# Reading a minibinder interface on a PIN-family toxin, edit by edit

The surface this binder covers is a mostly helical patch on a putative PIN-family toxin component from an Omnitrophica bacterium. It combines exposed hydrophobic side chains with serines, glutamines, lysines and a few short loops. The binder has 63 residues, arranged as an N-terminal loop and two helices.

Target sequence: MKILFDANVIISGFVSQGYSFDVIKDAASKHEVYCTEYLLKETQKSLSTKFPLSREAINSIINTVKKQFIEGKTANTVEKISRDPKDDQILADAVTNDIDIIITGDKDLLELKNYKGIKIIMPKDYWKL

Starting binder: NPNYNPALFEKFASLVPGYVRVLEEDEEQGGVLSEEEKAQLMKEHDEALAQVEREYDEAIAAN

Computed backbone of the complex, before any changes:
Amino acid sequence: MKILFDANVIISGFVSQGYSFDVIKDAASKHEVYCTEYLLKETQKSLSTKFPLSREAINSIINTVKKQFIEGKTANTVEKISRDPKDDQILADAVTNDIDIIITGDKDLLELKNYKGIKIIMPKDYWKL
Amino acid sequence: NPNYNPALFEKFASLVPGYVRVLEEDEEQGGVLSEEEKAQLMKEHDEALAQVEREYDEAIAAN
């Protein structure tokens, strides 16, 4: 299975090392977990604005994610699907990389449930796969 | 991904929550850490992350 996490799920896993980290760790060992340039940039931005982390720490986190996951392609064409351009880019990236599952806490994405054959689920629903 | 390393991934991911928690607890207690003490904690945290990242790069290079 090819899996894409949104930036907030990645951040939650790294900052809290809680439920989201267990999901990320299991997915990385059993499946193909992807990242994209867009996802990495969103993750970096959110880390810098939300937490008291140095630039060096944020760079180390981003470099580790990039090395541990499969780096996919950022989509060149983005369809407007939602009210949020960030969600539209994630959907386009998922299609471009043939992603099977998006794991997110974003309600707007979750309301889609399925987009072009891509399942969109919460982290807690990962274990039902 | 052949570069995925679960032991190093977990080791890396354990460092950030510890650092963040120390700073959050200090704020809850009204800021008992000096700016110098906070800077030293940040430096130690950055060095710890860099060391694990170095271990990971060495493991990749050895493949």
């Amino acid at each position: 299975m090819k899996i894409l996490f949104d930036a907030n799920v990645i951040i939650s896993g790294f900052v809290s090392q809680g439920y989201s980290f267990d999901v990320i760790k299991d997915a990385a060992s059993k499946h193909e977990v992807y990242c994209t340039e867009y996802l990495l940039k969103e993750t970096q931005k959110s880390l810098s604005t939300k937490f008291p982390l140095s630039r060096e720490a944020i760079n180390s986190i981003i470099n580790t994610v990039k090395k541990q996951f499969i780096e996919g392609k950022t989509a060149n064409t983005v369809e407007k699907i939602s009210r949020d351009p960030k969600d539209d880019q994630i959907l386009a990236d998922a299609v471009t990389n043939d992603i099977d599952i998006i794991i997110t806490g974003d309600k707007d994405l979750l309301e889609l449930k399925n987009y072009k054959g891509i399942k969109i689920i919460m982290p807690k629903d990962y274990w039902k796969l | 991904n052949p570069n995925y390393n679960p032991a190093l991934f977990e080791k890396f991911a354990s460092l950030v929550p510890g650092y963040v928690r120390v700073l959050e607890e200090d704020e809850e207690q009204g800021g008992v850490l000096s700016e110098e003490e906070k800077a030293q904690l940040m430096k130690e945290h950055d060095e710890a992350l860099a060391q694990v990242e170095r271990e990971y790069d060495e493991a990749i290079a050895a493949n």

All structures and outcomes here are computed predictions, not laboratory measurements. Each variant is built on and compared with the best design so far, which I call the template.

## 1. E24F

Binder Glu24, in the first helix, makes no lasting contact with the target. Here's my read on E24F: probably a large loss in predicted affinity.

The model can no longer place the binder reliably. The contacts don't explain why, although an exposed aromatic ring could favor competing arrangements.

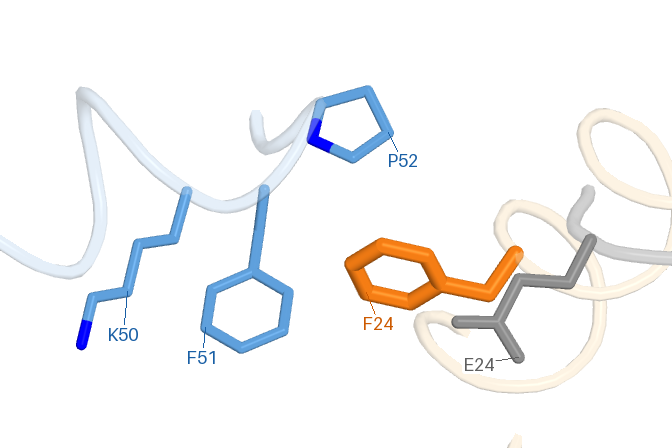
E24F near target Lys50, Phe51 and Pro52, with the old side chain in gray, the new one in orange and target residues in blue. In every panel, a dashed line is a polar contact in that particular model; the text follows the consensus of the predictions, so the two can differ.

## 2. L23E

Binder Leu23, also in the first helix, rests against target Pro52. The predicted effect of L23E is strongly unfavorable for binding.

No dependable bound arrangement emerges. A proline ring offers a carboxylate no partner, so the edit plausibly trades a hydrophobic contact for the cost of shielding a charge from water.

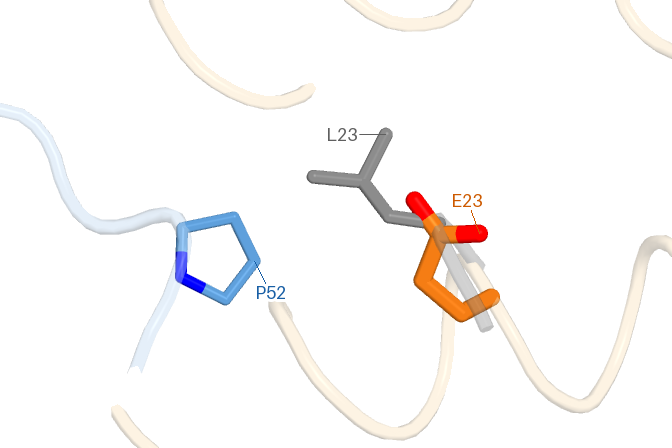
L23E beside target Pro52.

## 3. A50K

Binder Ala50, in the second helix, only grazes target Ser60. The A50K variant is predicted to engage the target about as strongly as the template does.

The lysine grazes the same serine and probably extends into solvent. The template stays.

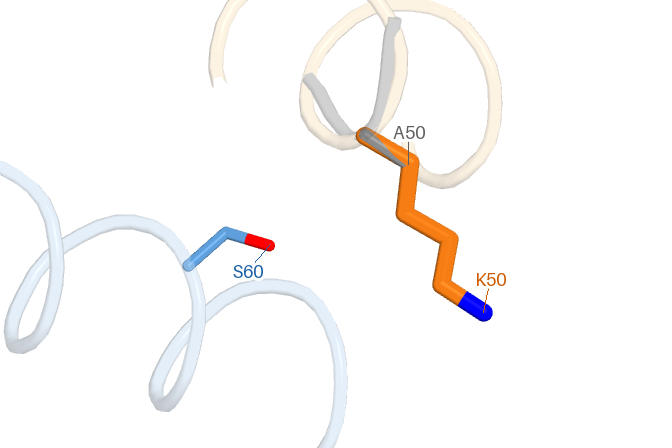
A50K beside target Ser60.

## 4. P17V

Binder Pro17 sits within the first helix, against target Val15 and Ser16. Bottom line on P17V: much improved predicted binding.

Valine keeps both contacts and adds target Gln17, which also gains hydrogen bonds to binder Ser14 and the backbone of binder Glu10. Binder Ala13 loses contact with target Phe14. Proline is rigid and lacks a backbone NH, so removing it may let the helix settle better. This variant becomes the template.

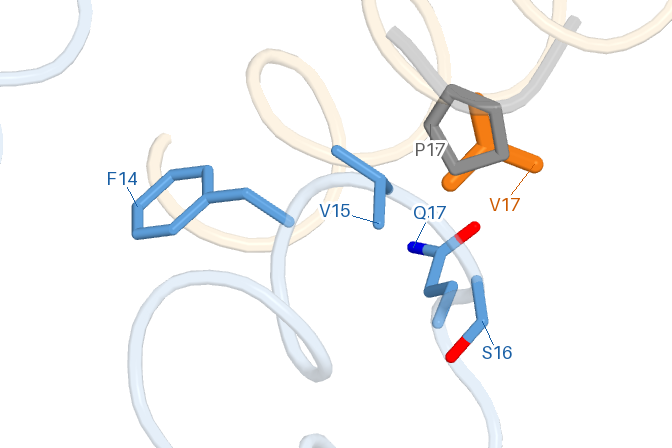
P17V with target Phe14, Val15, Ser16 and Gln17.

## 5. S14D

Binder Ser14 hydrogen-bonds to target Gln17. With S14D, predicted affinity is similar to the template's.

Aspartate keeps that bond, although binder Glu10 loses its own to Gln17 and binder Ile60 leaves target Lys67. Either small polar side chain seems to suit the glutamine. Serine is retained.

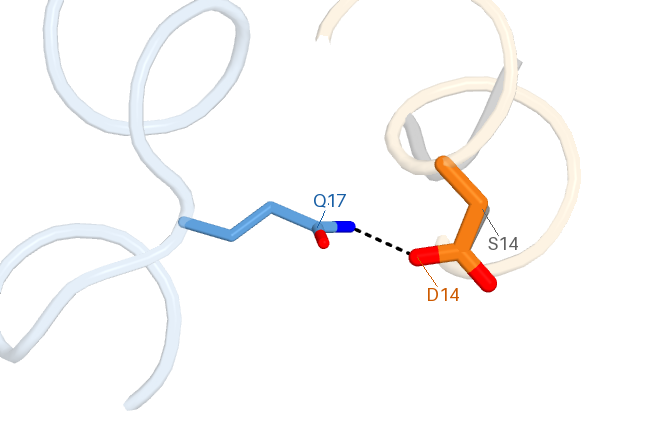
S14D beside target Gln17.

## 6. F9D and D46E

Binder Phe9 nestles among target Phe14, Phe21, Ile24, Thr64 and Gln68. Binder Asp46 hydrogen-bonds to target Ser54, close to the like-charged target Glu56. Introduced together, F9D and D46E severely compromise predicted affinity.

The model finds no convincing complex. I suspect the charge placed in a largely hydrophobic pocket, but this pair cannot separate the two edits.

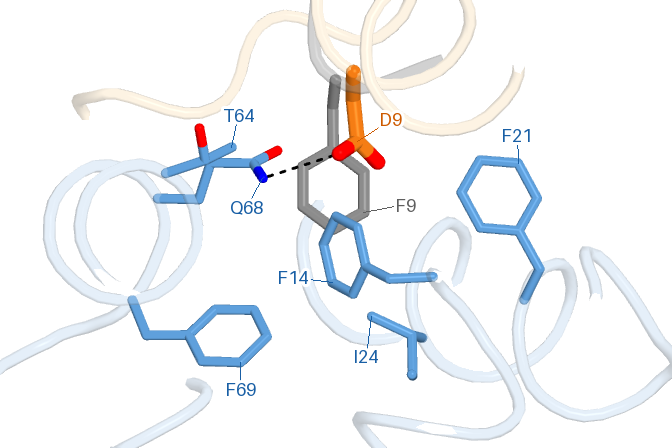
F9D with target Phe14, Phe21, Ile24, Thr64, Gln68 and Phe69.

## 7. M42K

Binder Met42, in the second helix, lies against target Ser54. My read on M42K is a large drop in predicted affinity.

Lysine keeps that contact and forms a salt bridge with target Glu56, while binder Val20 reaches target Leu53. Binder Glu10 and Tyr19 lose hydrogen bonds to target Gln17 and Pro52, respectively. Exposed salt bridges often contribute little, but the contacts don't clearly account for a drop this size.

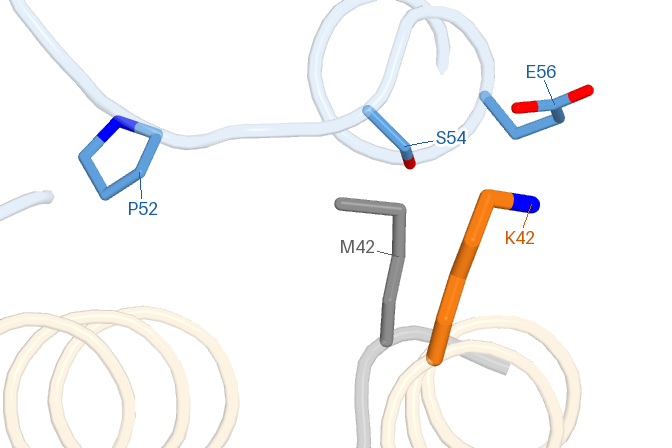
M42K with target Pro52, Ser54 and Glu56.

## 8. N3R and V17S

Binder Asn3, in the N-terminal loop, has a backbone hydrogen bond with target Gln68. Binder Val17 touches target Val15, Ser16 and Gln17. The predicted effect of N3R with V17S is favorable for binding.

Arg3 only brushes target Lys67 and Gln68, and the binder loop sheds some packing. Ser17 keeps valine's contacts, hydrogen-bonds to target Gln17 and makes a backbone-to-backbone bond with target Phe14. Binder Ala13 and Val16 now meet that phenylalanine, and binder Val20 meets target Val15.

A smaller residue may let the helix sit closer, though neither edit can be credited alone. Both enter the template.

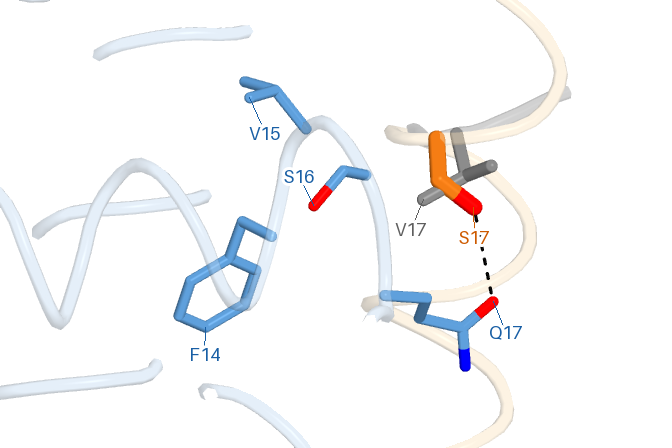
V17S with target Phe14, Val15, Ser16 and Gln17.

## 9. F12L

Binder Phe12 lies across target Phe14, Ser60, Ile61 and Thr64. The F12L variant is predicted to engage the target far less strongly than the template does.

Leucine keeps these contacts except for Ser60, and binder Phe9 loses target Thr64. Small gains elsewhere don't compensate. The site probably needs the ring's broad, flat surface as well as its hydrophobicity.

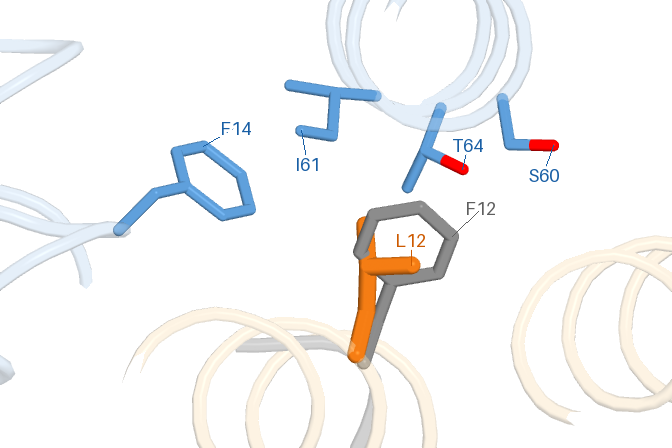
F12L with target Phe14, Ser60, Ile61 and Thr64.

## 10. E53P and Y56R

In the second helix, binder Glu53 hydrogen-bonds to target Ser60 and Asn63. Binder Tyr56 rests on target Lys67 and Gln68 and bonds to the lysine's backbone. Bottom line on E53P with Y56R: much poorer predicted binding.

Neither replacement holds a contact, and binder Asp57 loses its salt bridge to target Lys67. Proline could distort the helix and arginine could be repelled by that lysine, so either may be responsible.

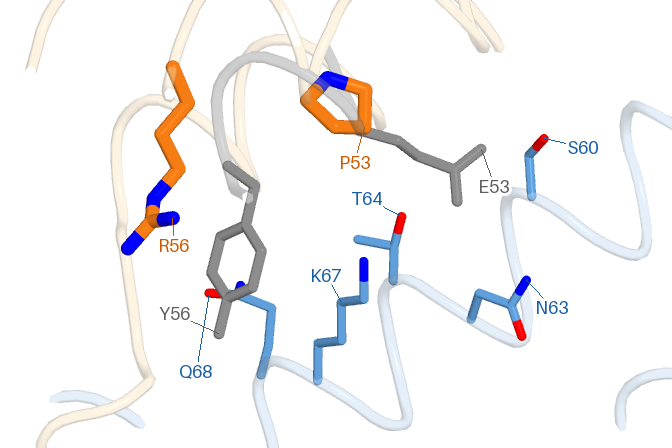
E53P and Y56R with target Ser60, Asn63, Thr64, Lys67 and Gln68.

## 11. E53Q

This edit removes the charge from binder Glu53, the partner of target Ser60 and Asn63. With E53Q, predicted affinity is close to the template's.

Glutamine hydrogen-bonds to target Thr64 and the backbone of target Ser60. The charge seems dispensable when a similar polar group replaces it. The template keeps glutamate.

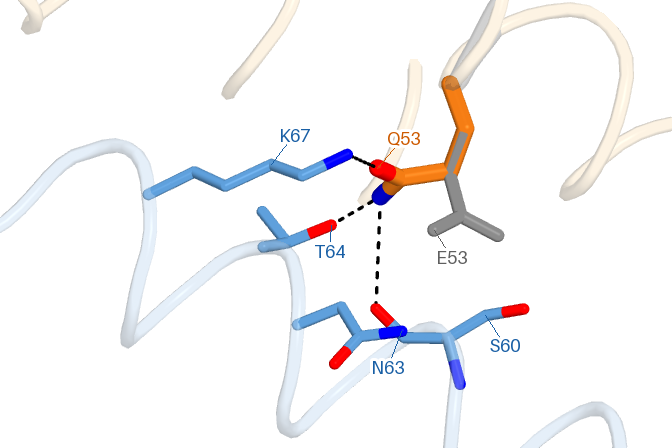
E53Q with target Ser60, Asn63, Thr64 and Lys67.

## 12. F9L

In the current template, binder Phe9 touches target Phe14, Phe21, Ile24, Thr64, Gln68 and Phe69. Introduced into the binder, F9L lowers predicted affinity.

Leucine reaches only target Phe14 and Phe21, and binder Val16 loses its contact with Phe14. New hydrogen bonds from binder Tyr4 and Glu10 don't make up the difference. The likely problem is an underfilled pocket.

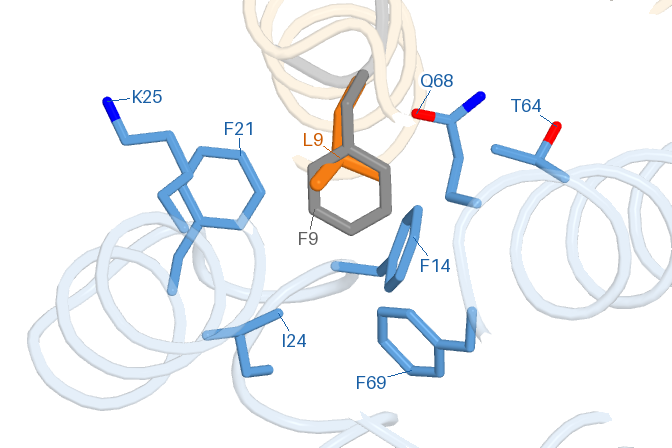
F9L with target Phe14, Phe21, Ile24, Lys25, Thr64, Gln68 and Phe69.

## 13. V20I

Binder Val20, in the first helix, touches target Val15. Here's my read on V20I: probably no real difference in predicted affinity.

Isoleucine lies against target Phe51, Pro52 and Leu53 instead, apparently exchanging one hydrophobic contact for others of similar worth. Valine stays.

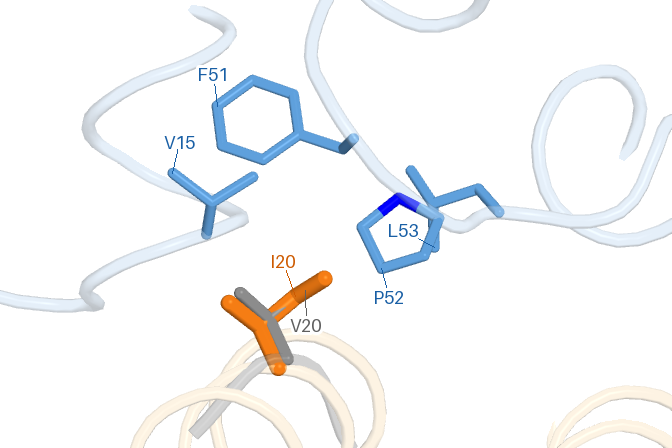
V20I with target Val15, Phe51, Pro52 and Leu53.

## 14. E53F

Here a ring replaces binder Glu53, which hydrogen-bonds to target Ser60 and Asn63. The predicted effect of E53F is strongly unfavorable for binding.

Phenylalanine lies over target Ser60, Asn63, Thr64 and Lys67 but cannot bond to their polar groups. Binder Arg3 also comes near the like-charged target Lys67. Given that glutamine is tolerated, I infer that this spot needs hydrogen bonding.

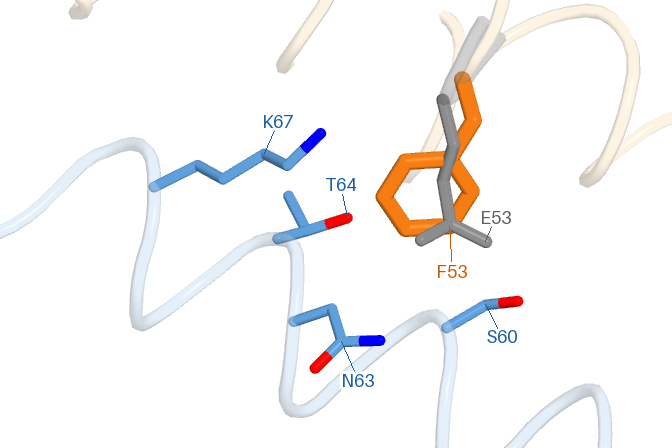
E53F with target Ser60, Asn63, Thr64 and Lys67.

## 15. Y56M

Binder Tyr56 leans on target Lys67 and Gln68, with a hydrogen bond to the lysine's backbone. The Y56M variant is predicted to engage the target more strongly than the template does.

Methionine gives up that bond and settles against target Thr64 and Gln68. The binder's loop also regains contacts: Asn1 with target Ile70, and Arg3 and Tyr4 with target Gln68. A slimmer, flexible side chain may leave the loop more room to dock. This variant becomes the template.

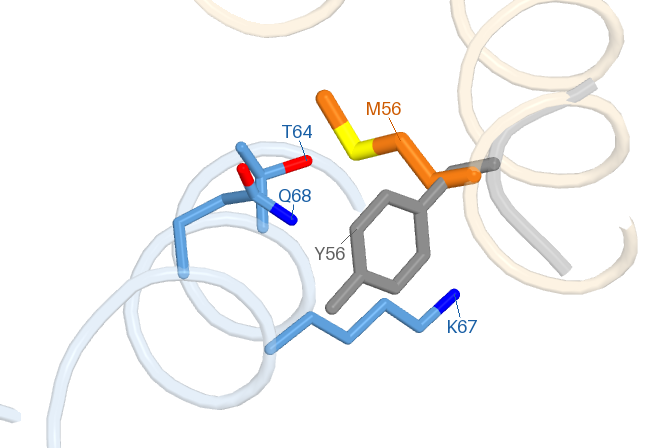
Y56M with target Thr64, Lys67 and Gln68.

## 16. Y19R and L49A

Binder Tyr19 bonds to the backbone of target Pro52 and rests on target Leu53. Binder Leu49 covers target Ala57 and Ser60. Bottom line on Y19R with L49A: much poorer predicted binding.

Arginine reproduces both of tyrosine's contacts, but alanine no longer reaches the target, and binder Met42 leaves target Ser54. Weakened packing along the second helix is a plausible cause, although the arginine could also contribute.

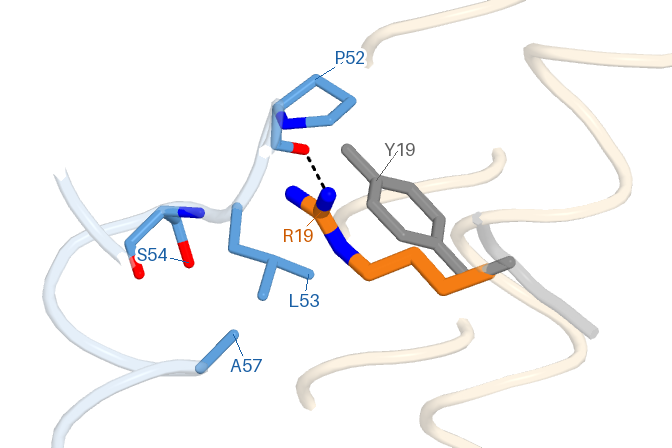
Y19R with target Pro52, Leu53, Ser54 and Ala57.

## 17. V16Y and L49V

Binder Val16 fits against target Phe14 and Ile61, and binder Leu49 against target Ala57 and Ser60. With V16Y and L49V, predicted affinity is far lower than the template's.

Tyrosine touches target Leu53, Ala57 and Ile61 and bonds to the Ala57 backbone, but misses Phe14. Val49 hardly reaches target Ser60, and binder Glu53 loses target Asn63 and Lys67. Crowding by the tyrosine, a gap left by the valine, or both could shift the second helix.

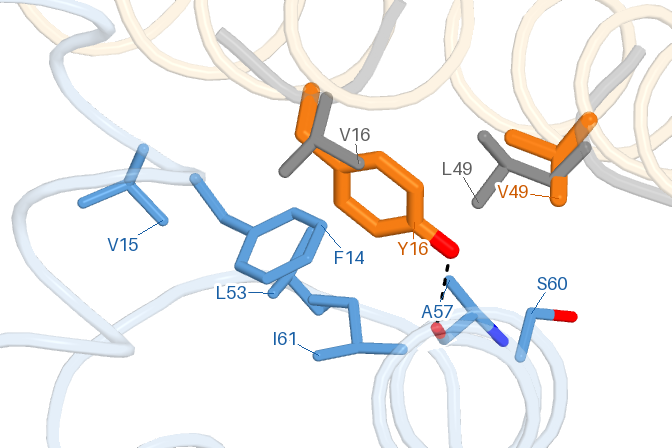
V16Y and L49V with target Phe14, Val15, Leu53, Ala57, Ser60 and Ile61.

## 18. Y4F and M42E

Binder Tyr4 lies on target Ala28, Ser29 and Gln68, while binder Met42 touches target Ser54. Introduced together, Y4F and M42E leave predicted affinity about the same.

Phenylalanine keeps the ring's contacts and adds target Lys25, and glutamate still touches Ser54. Binder Tyr19 loses its bond to target Pro52, so that loss alone probably doesn't explain M42K. Both edits seem tolerated, unless their effects cancel. Neither is carried forward.

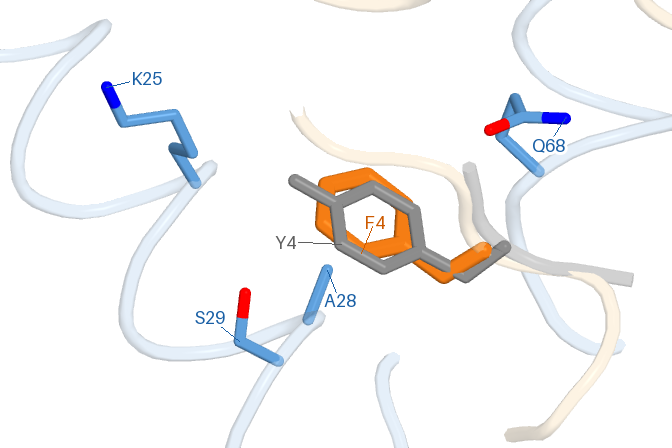
Y4F with target Lys25, Ala28, Ser29 and Gln68.

## 19. V20F

Binder Val20 still touches only target Val15. My read on V20F is essentially no change in predicted affinity.

The ring spans target Val15, Phe51, Pro52 and Leu53, while binder Leu23 loses target Pro52. It may simply take over surface its neighbor already covers. The template is unchanged.

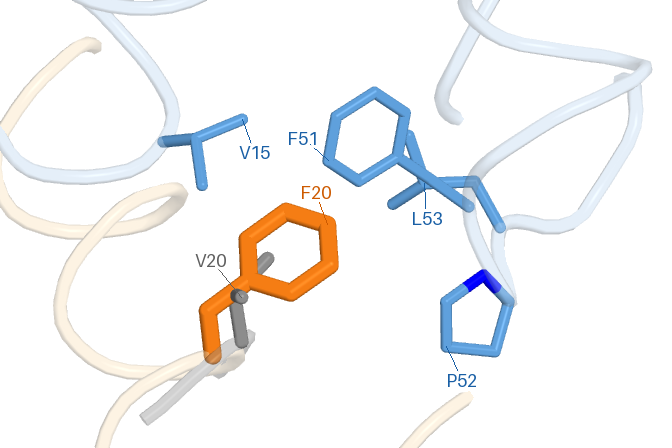
V20F with target Val15, Phe51, Pro52 and Leu53.

## What the predictions favor on this target

The best design is variant 15, which carries N3R, P17S (by way of valine) and Y56M. Its interface is modelled with confidence, and it is predicted to bind far better than the starting design.

Final binder: NPRYNPALFEKFASLVSGYVRVLEEDEEQGGVLSEEEKAQLMKEHDEALAQVEREMDEAIAAN

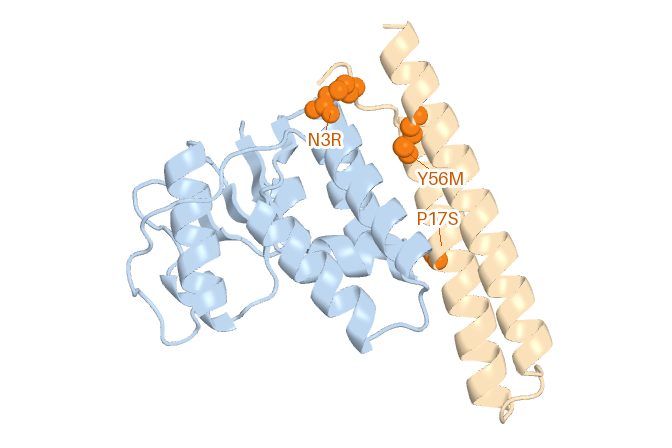
The whole final complex, with the target in pale blue, the binder in pale orange and side chains that differ from the start as orange spheres.

The predictions favor two phenylalanines, at binder positions 9 and 12, on the hydrophobic patch around target Phe14, Phe21 and Ile61. Leucine is a poorer fit at both, especially 12. Binder Leu23 is best kept against target Pro52. Val16, Tyr19 and Leu49 are also worth keeping in the binder, though they are only changed in paired edits.

Around that core, the predictions favor a small residue other than proline at binder position 17, and serine or aspartate at 14 facing target Gln17. Binder position 53 suits glutamate or glutamine, which can bond to the polar surface around target Ser60. Methionine is preferred to tyrosine at binder position 56, beside target Thr64 and Gln68. Binder positions 20 and 50 accept larger side chains without a predicted gain.

The changes to avoid are charges on hydrophobic contacts, phenylalanine at binder position 24 or 53, and lysine at 42. A new salt bridge or extra packing does not by itself mean better predicted binding on this surface.